The target is a YCII-related domain-containing protein from Lactobacillales, possibly a single domain of it.

Target sequence: MNLFIATLKTQTRYTESEAFQQAKNIHADYYKALIPQGKFLMSGPALTEAGEFDGGIFVFRVESREVAKGIMAHDPLVQAGFSNYSLMEFNPILKHPALEAIFRIG

Starting binder sequence: SDREILQPMFALLGKVDDPEDKEKFLELIDAFAKAAGGGNYEDYSRARAALLRFFFKLARKRRRRR

All structures and outcomes here are computed predictions, plausible but never checked by measurement.

## Design 1

Is a binder carrying F10W and D30N a weaker or stronger partner for the target?

Result: Far weaker, it appears, with no reliable bound structure predicted. In the starting binder, Phe10 on the first helix nestles among the target's Ala19, Gln22, Ala23, Ile26, Ala80 and Phe82. Asp30, on the second helix, hydrogen-bonds to the target backbone at Glu18 and Ala19. Tryptophan may be too bulky, or neutral asparagine a poorer hydrogen-bond acceptor.

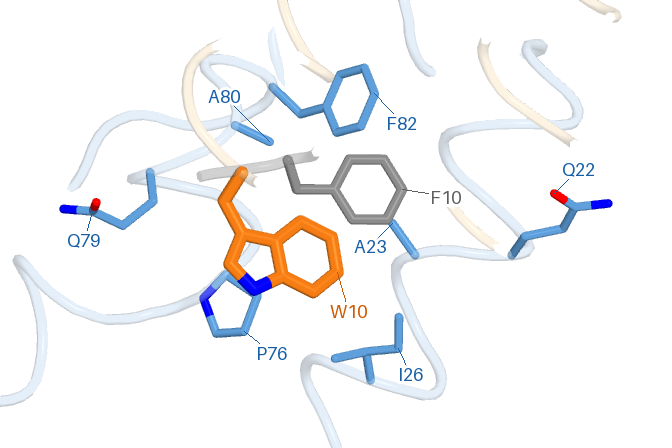
F10W (old side chain gray, new orange) among target residues in blue, including Gln22, Ile26, Ala80 and Phe82. Dashes in these pictures mark polar contacts in a single prediction; some don't hold up in repeat predictions, and the text doesn't count them.

## Design 2

If A36I and R64A were made, would you expect a stronger or weaker binder?

Result: Stronger, by prediction, and both mutations carry forward. On the binder's second helix, Ala36 has no lasting contact with the target, whereas the longer Ile36 just reaches the target's Gln22. Binder position 64, on the third helix, stays clear either way. The extra nonpolar surface may help, though neither mutation is tested alone.

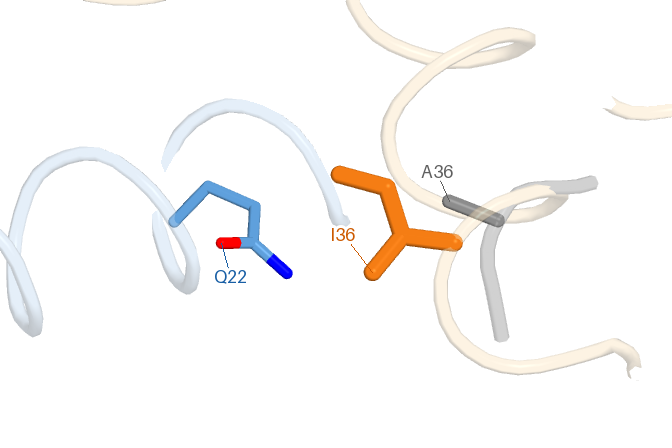
A36I beside the target's Gln22.

## Design 3

Do L26F and R66Q weaken the interaction between binder and target?

Result: Yes, the predicted interaction weakens greatly, and the binder finds no convincing placement. Its Leu26, on the second helix, had rested against the target's Tyr14 and Phe82, while Arg66 at its tail made no regular contact. With no dependable new structure, the cause stays open.

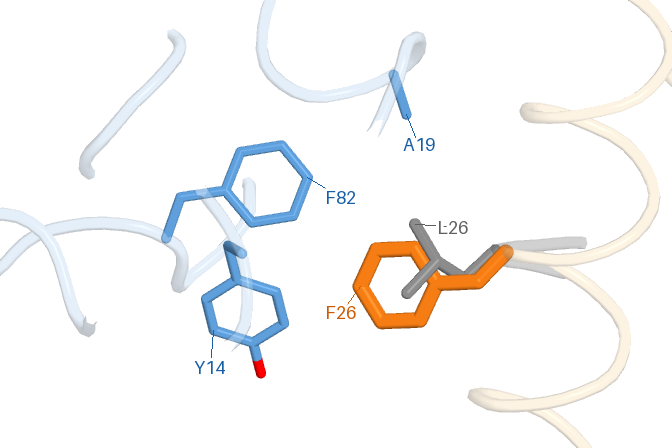
L26F overlaid on the earlier pose, with the target's Tyr14, Ala19 and Phe82.

## Design 4

With Q7N and I29Q, would the binder hold the target more firmly?

Result: No, much less firmly in the model, which cannot settle on a complex. The binder's Gln7 had lain against the target's Ile26, and its Ile29 against the target's Ala19. Asparagine shortens the reach of one, and glutamine makes the other polar. Either could leave a nonpolar patch poorly covered.

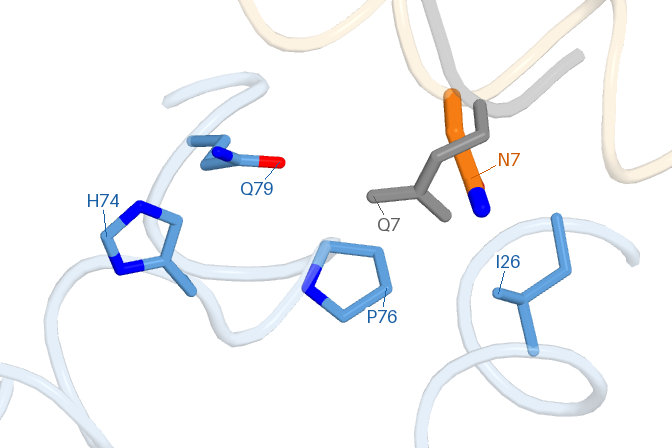
Q7N overlaid on the earlier pose, near the target's Ile26, Pro76 and Gln79.

## Design 5

Is the K22R, L26F variant a weaker or stronger partner?

Result: Much weaker, the model suggests, again without a trustworthy complex. The binder's Lys22, on the second helix, had no stable contact to lose. Suspicion falls on L26F, shared with design 3, which alters the side chain meeting the target's Tyr14 and Phe82, but it comes paired both times.

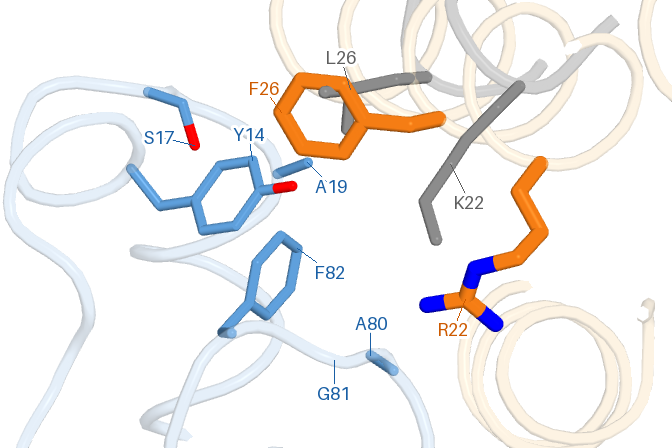
L26F and K22R with the target's Tyr14, Ala19, Ala80 and Phe82.

## Design 6

If K22R and G37K were made, would you call the result a stronger or weaker binder?

Result: Stronger, as modelled, and this becomes the best design so far. Neither binder position had engaged the target. Now Arg22 hydrogen-bonds to the target's Tyr14 and the backbone of its Ala80, and Lys37, on the second helix, forms a salt bridge with the target's Glu18. Both long, positive side chains find oxygen partners, so either may contribute.

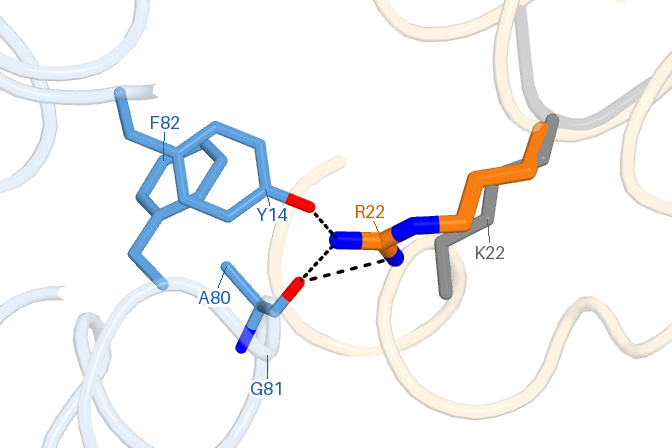
K22R with the target's Tyr14, Ala80, Gly81 and Phe82.

## Design 7

Do Q7I and K24R weaken the interaction?

Result: Yes, they are predicted to weaken it. The binder's Ile7 leans on the target's Ile26 just as glutamine did, and binder position 24 stays out of contact. The binder's Asp30 even gains a hydrogen bond to the target's Ser17. These contacts do not explain the decline.

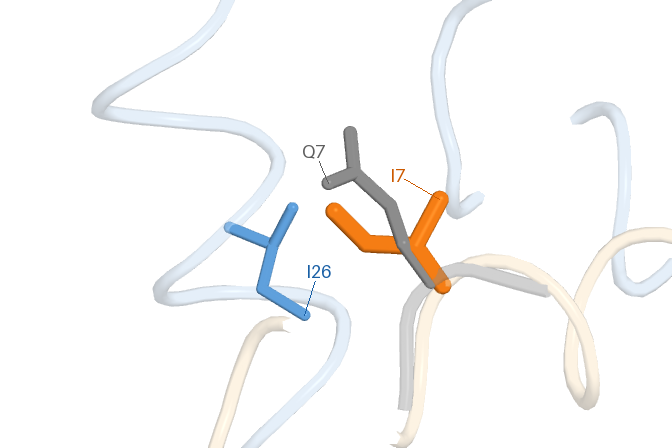
Q7I next to the target's Ile26.

## Design 8

Would E23Q and I36V give the binder a firmer hold?

Result: No, the computed hold is looser. Binder position 23 meets the target in neither form. Valine is one carbon smaller than isoleucine, and binder position 36 loses its light touch on the target's Gln22. This fits design 2 in suggesting that reach matters here, although E23Q could act indirectly.

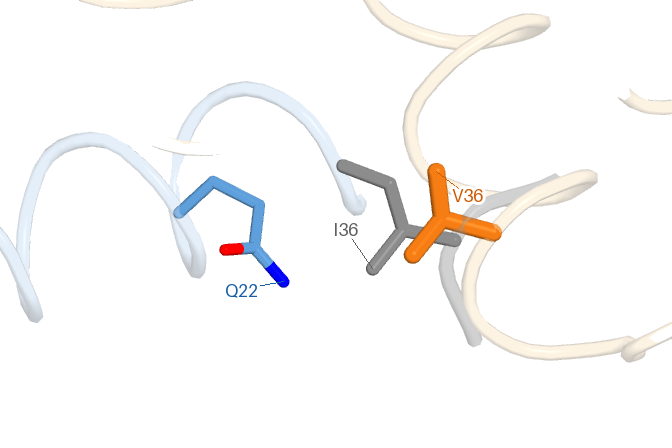
I36V near the target's Gln22.

## Design 9

Is the F10V, A33L variant a weaker or stronger partner?

Result: Weaker, it seems from the model. The binder's Val10 only grazes the target's Ala23, Ala80 and Phe82, and the backbone hydrogen bond from position 10 to Ala80 disappears. Nearby, the binder's Leu13 lets go of the target's Ala80, and its Gly14 loses a backbone hydrogen bond to the target's Gln79.

On the second helix, Leu33 extends alanine's contact with the target's Glu18 to Ala19 and Gln22. This and scattered gains elsewhere apparently cannot make up for the missing ring.

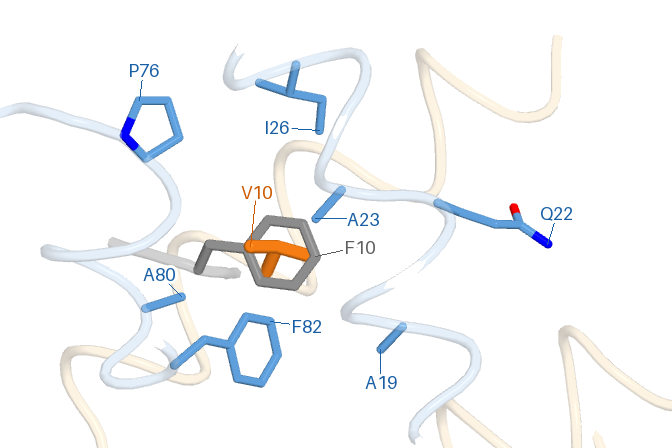
F10V among the target's Ala19, Ala23, Ile26, Ala80 and Phe82.

## Design 10

With L6M and L13F, would you expect a stronger or weaker binder?

Result: Far weaker, by prediction, with no credible binding arrangement. On the binder's first helix, Leu6 had met the target's Gln22, and Leu13 the target's Ala80 and Phe82. Flexible methionine or a rigid ring may fit those spaces less well than leucine.

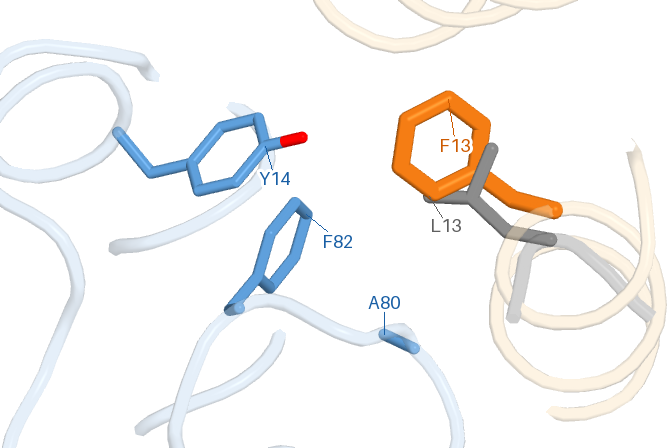
L13F with the target's Tyr14, Ala80 and Phe82.

## Design 11

Do Q7I and L26F together weaken the interaction?

Result: No, the predicted interaction tightens, and both mutations are kept. The binder's Ile7 maintains contact with the target's Ile26. The binder's Phe26 retains the target's Tyr14 and Phe82 and spreads to Ser17 and Ala19, plausibly a good match of a ring to aromatic neighbors. The binder's Asp30 settles against the target's Ala19 as its Ile29 draws back, and its Arg22 loses its hydrogen bonds.

Both mutations appeared earlier in designs that fared worse, so context seems to matter. Perhaps Phe26 needs Ile7 or Lys37, both absent from designs 3 and 5.

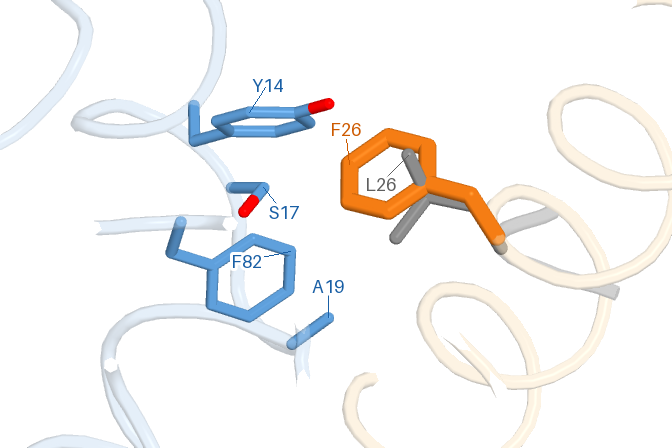
L26F with the target's Tyr14, Ser17, Ala19 and Phe82.

## Design 12

With A11T and D43E, would the binder hold on more firmly?

Result: No, less firmly, the model indicates. On the binder's first helix, Ala11 only brushes the target's Gln79, while Thr11 hydrogen-bonds to it. The binder's Arg22 regains its hydrogen bonds, but its Arg3 lies less snugly against the target's Asp29. Binder position 43 remains out of contact. The added bonds bring no net benefit, for unclear reasons.

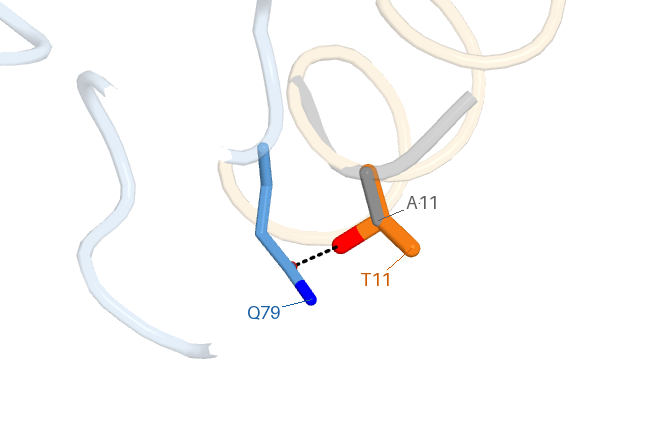
A11T beside the target's Gln79.

## Design 13

Is the F26D, I29V variant a weaker or stronger partner?

Result: Far weaker, it appears, and no dependable complex is predicted. Aspartate replaces the binder's ring with a small charged group facing the target's Tyr14 and Phe82, where burying a charge is probably costly. The binder's Ile29 was only skimming the target's Ala19, making I29V the less likely cause.

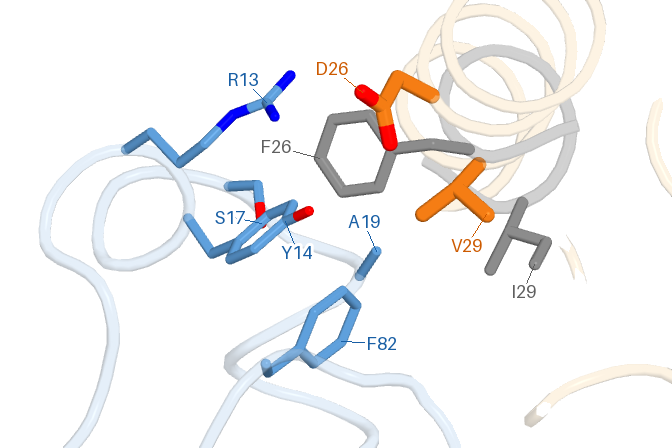
F26D and I29V overlaid on the earlier pose, with the target's Tyr14, Ser17, Ala19 and Phe82.

## Design 14

If I7V and A33G were made, would the binder be stronger or weaker?

Result: Much weaker, as computed. The binder's Val7 still meets the target's Ile26, but Gly33 only grazes the target's Glu18 and Gln22. The binder's Phe10 loses its backbone hydrogen bond to the target's Ala80, and Ile29 replaces Asp30 against the target's Ala19. Glycine removes a methyl group and tends to loosen helices, which may unsettle the interface.

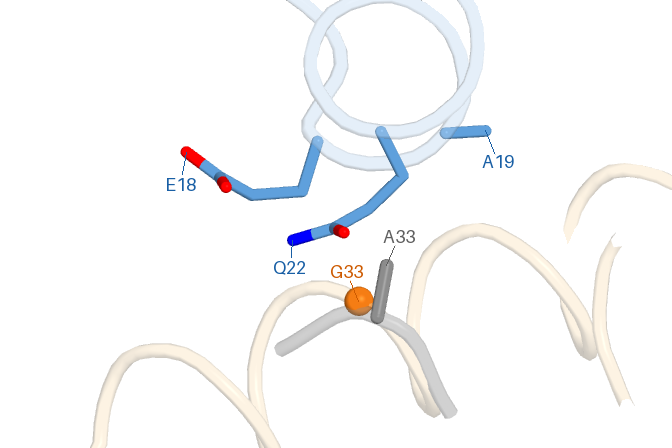
A33G near the target's Glu18, Ala19 and Gln22.

## Design 15

Do A11T and L58V weaken the interaction?

Result: Yes, the modelled interaction weakens. Binder position 58, on the third helix, stays off the interface. As in design 12, the binder's Thr11 bonds to the target's Gln79, its Arg22 recovers its bonds, and its Arg3 eases away from the target's Asp29. The repetition points toward threonine, which suits a helix less well than alanine.

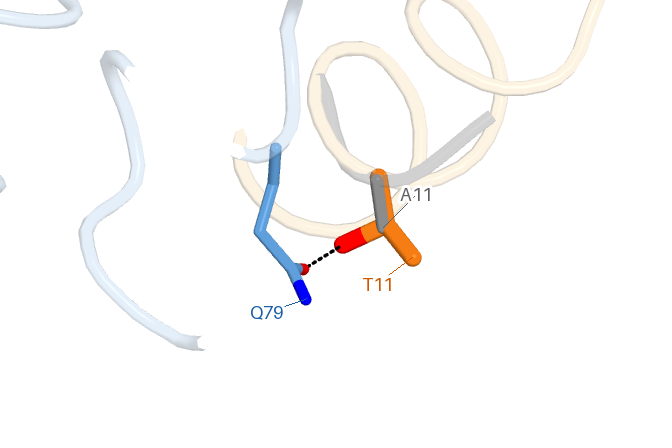
A11T with the target's Gln79.

## Design 16

Would D30E and K37D make the binder grip more firmly?

Result: No, far less firmly by prediction, with no settled placement. Glutamate keeps the charge of the binder's Asp30 but may overshoot the target backbone at Glu18 and Ala19. The binder's Asp37 puts a negative charge where lysine paired with the target's Glu18, probably turning attraction into repulsion.

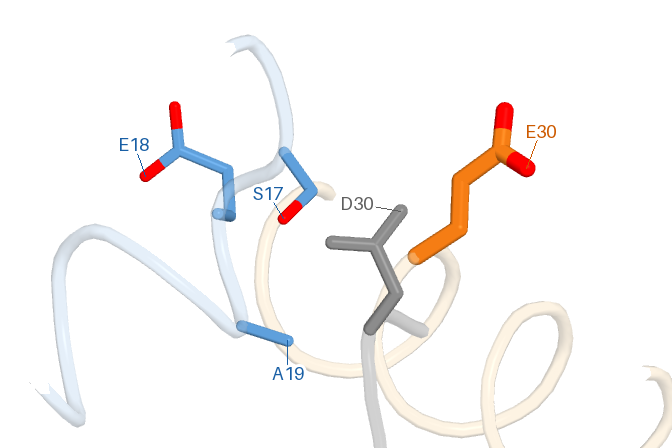
D30E overlaid on the earlier pose, with the target's Ser17, Glu18 and Ala19.

## Design 17

Is the R3Q, D30W variant a weaker or stronger partner?

Result: Far weaker, it seems, as the model finds no reliable fit. The binder's Arg3, early in the first helix, had lain against the target's Ile26 and formed a salt bridge with its Asp29, which neutral glutamine cannot do. The binder's Trp30 is bulky and cannot accept backbone hydrogen bonds as aspartate does.

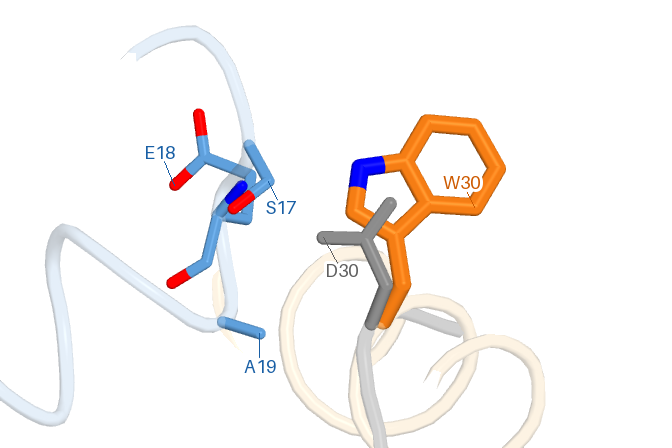
D30W overlaid on the earlier pose, with the target's Ser17, Glu18 and Ala19.

## Design 18

With R3E and L13I, would you expect a stronger or weaker binder?

Result: Much weaker, in a prediction that yields no convincing complex. The binder's Glu3 would face the like charge of the target's Asp29. Isoleucine at binder position 13 branches closer to the backbone than leucine and may sit poorly against the target's Ala80 and Phe82. Either could be responsible.

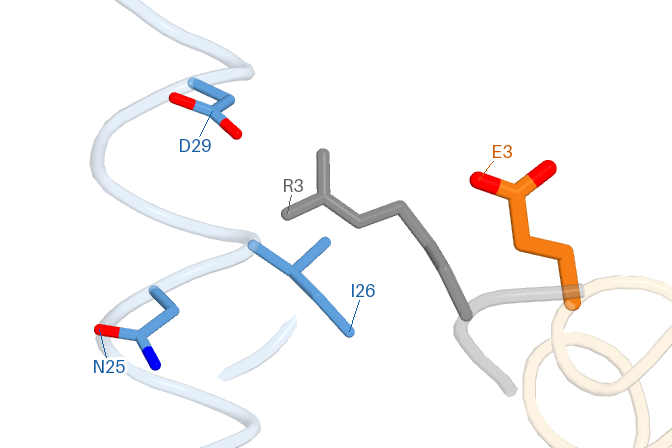
R3E overlaid on the earlier pose, with the target's Asn25, Ile26 and Asp29.

## Design 19

Do L6I and F26Y weaken the interaction?

Result: Yes, greatly according to the model, which leaves the binder's placement uncertain. Tyrosine adds a hydroxyl to the binder's ring, perhaps without room or a partner near the target's Tyr14 and Phe82. The binder's Ile6 also reshapes the surface that met the target's Gln22.

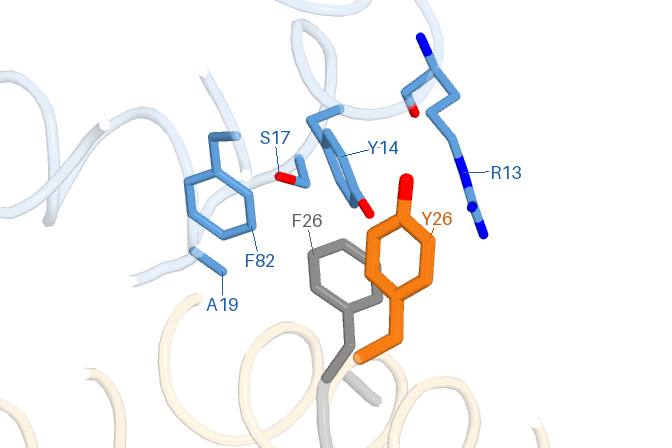
F26Y overlaid on the earlier pose, with the target's Tyr14, Ser17, Ala19 and Phe82.

## What the target wants

The best design overall is design 11, carrying Q7I, K22R, L26F, A36I, G37K and R64A. It is predicted to bind far better than the start, with a confidently modelled interface.

Final binder sequence: SDREILIPMFALLGKVDDPEDREKFFELIDAFAKAIKGGNYEDYSRARAALLRFFFKLARKRRARR

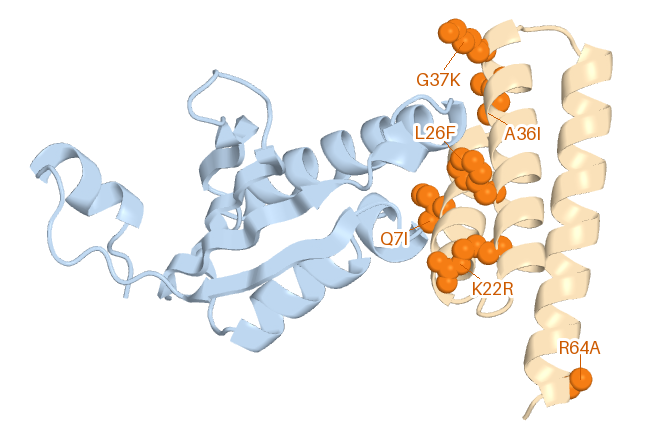
The final complex, with the target pale blue, the binder pale orange and side chains changed from the start as orange spheres.

The predictions favor a nonpolar center built from the binder's first two helices. Phe10 fills the space between the target's Ala23, Ile26, Ala80 and Phe82. Around it, the binder's Leu6 meets the target's Gln22, Ile7 its Ile26, and Leu13 its Ala80 and Phe82. Binder position 26 needs a nonpolar side chain against the target's Tyr14 and Phe82, with phenylalanine favored only in the final combination.

At the edges, they favor positive charges at binder positions 3 and 37, facing the target's Asp29 and Glu18, and a short aspartate at 30 to bond with the target backbone. The binder's Ala33 and Lys34 also rest on Glu18, and its Gly14 bonds backbone to backbone with the target's Gln79.

Because mutations come in pairs, the warnings are inferences. The predictions disfavor resizing the binder's Phe10, replacing Asp30 or either leucine, and placing polar groups at 26, glycine at 33, threonine at 11 or acids opposite the target's acids. Extra hydrogen bonds are no assurance of tighter predicted binding.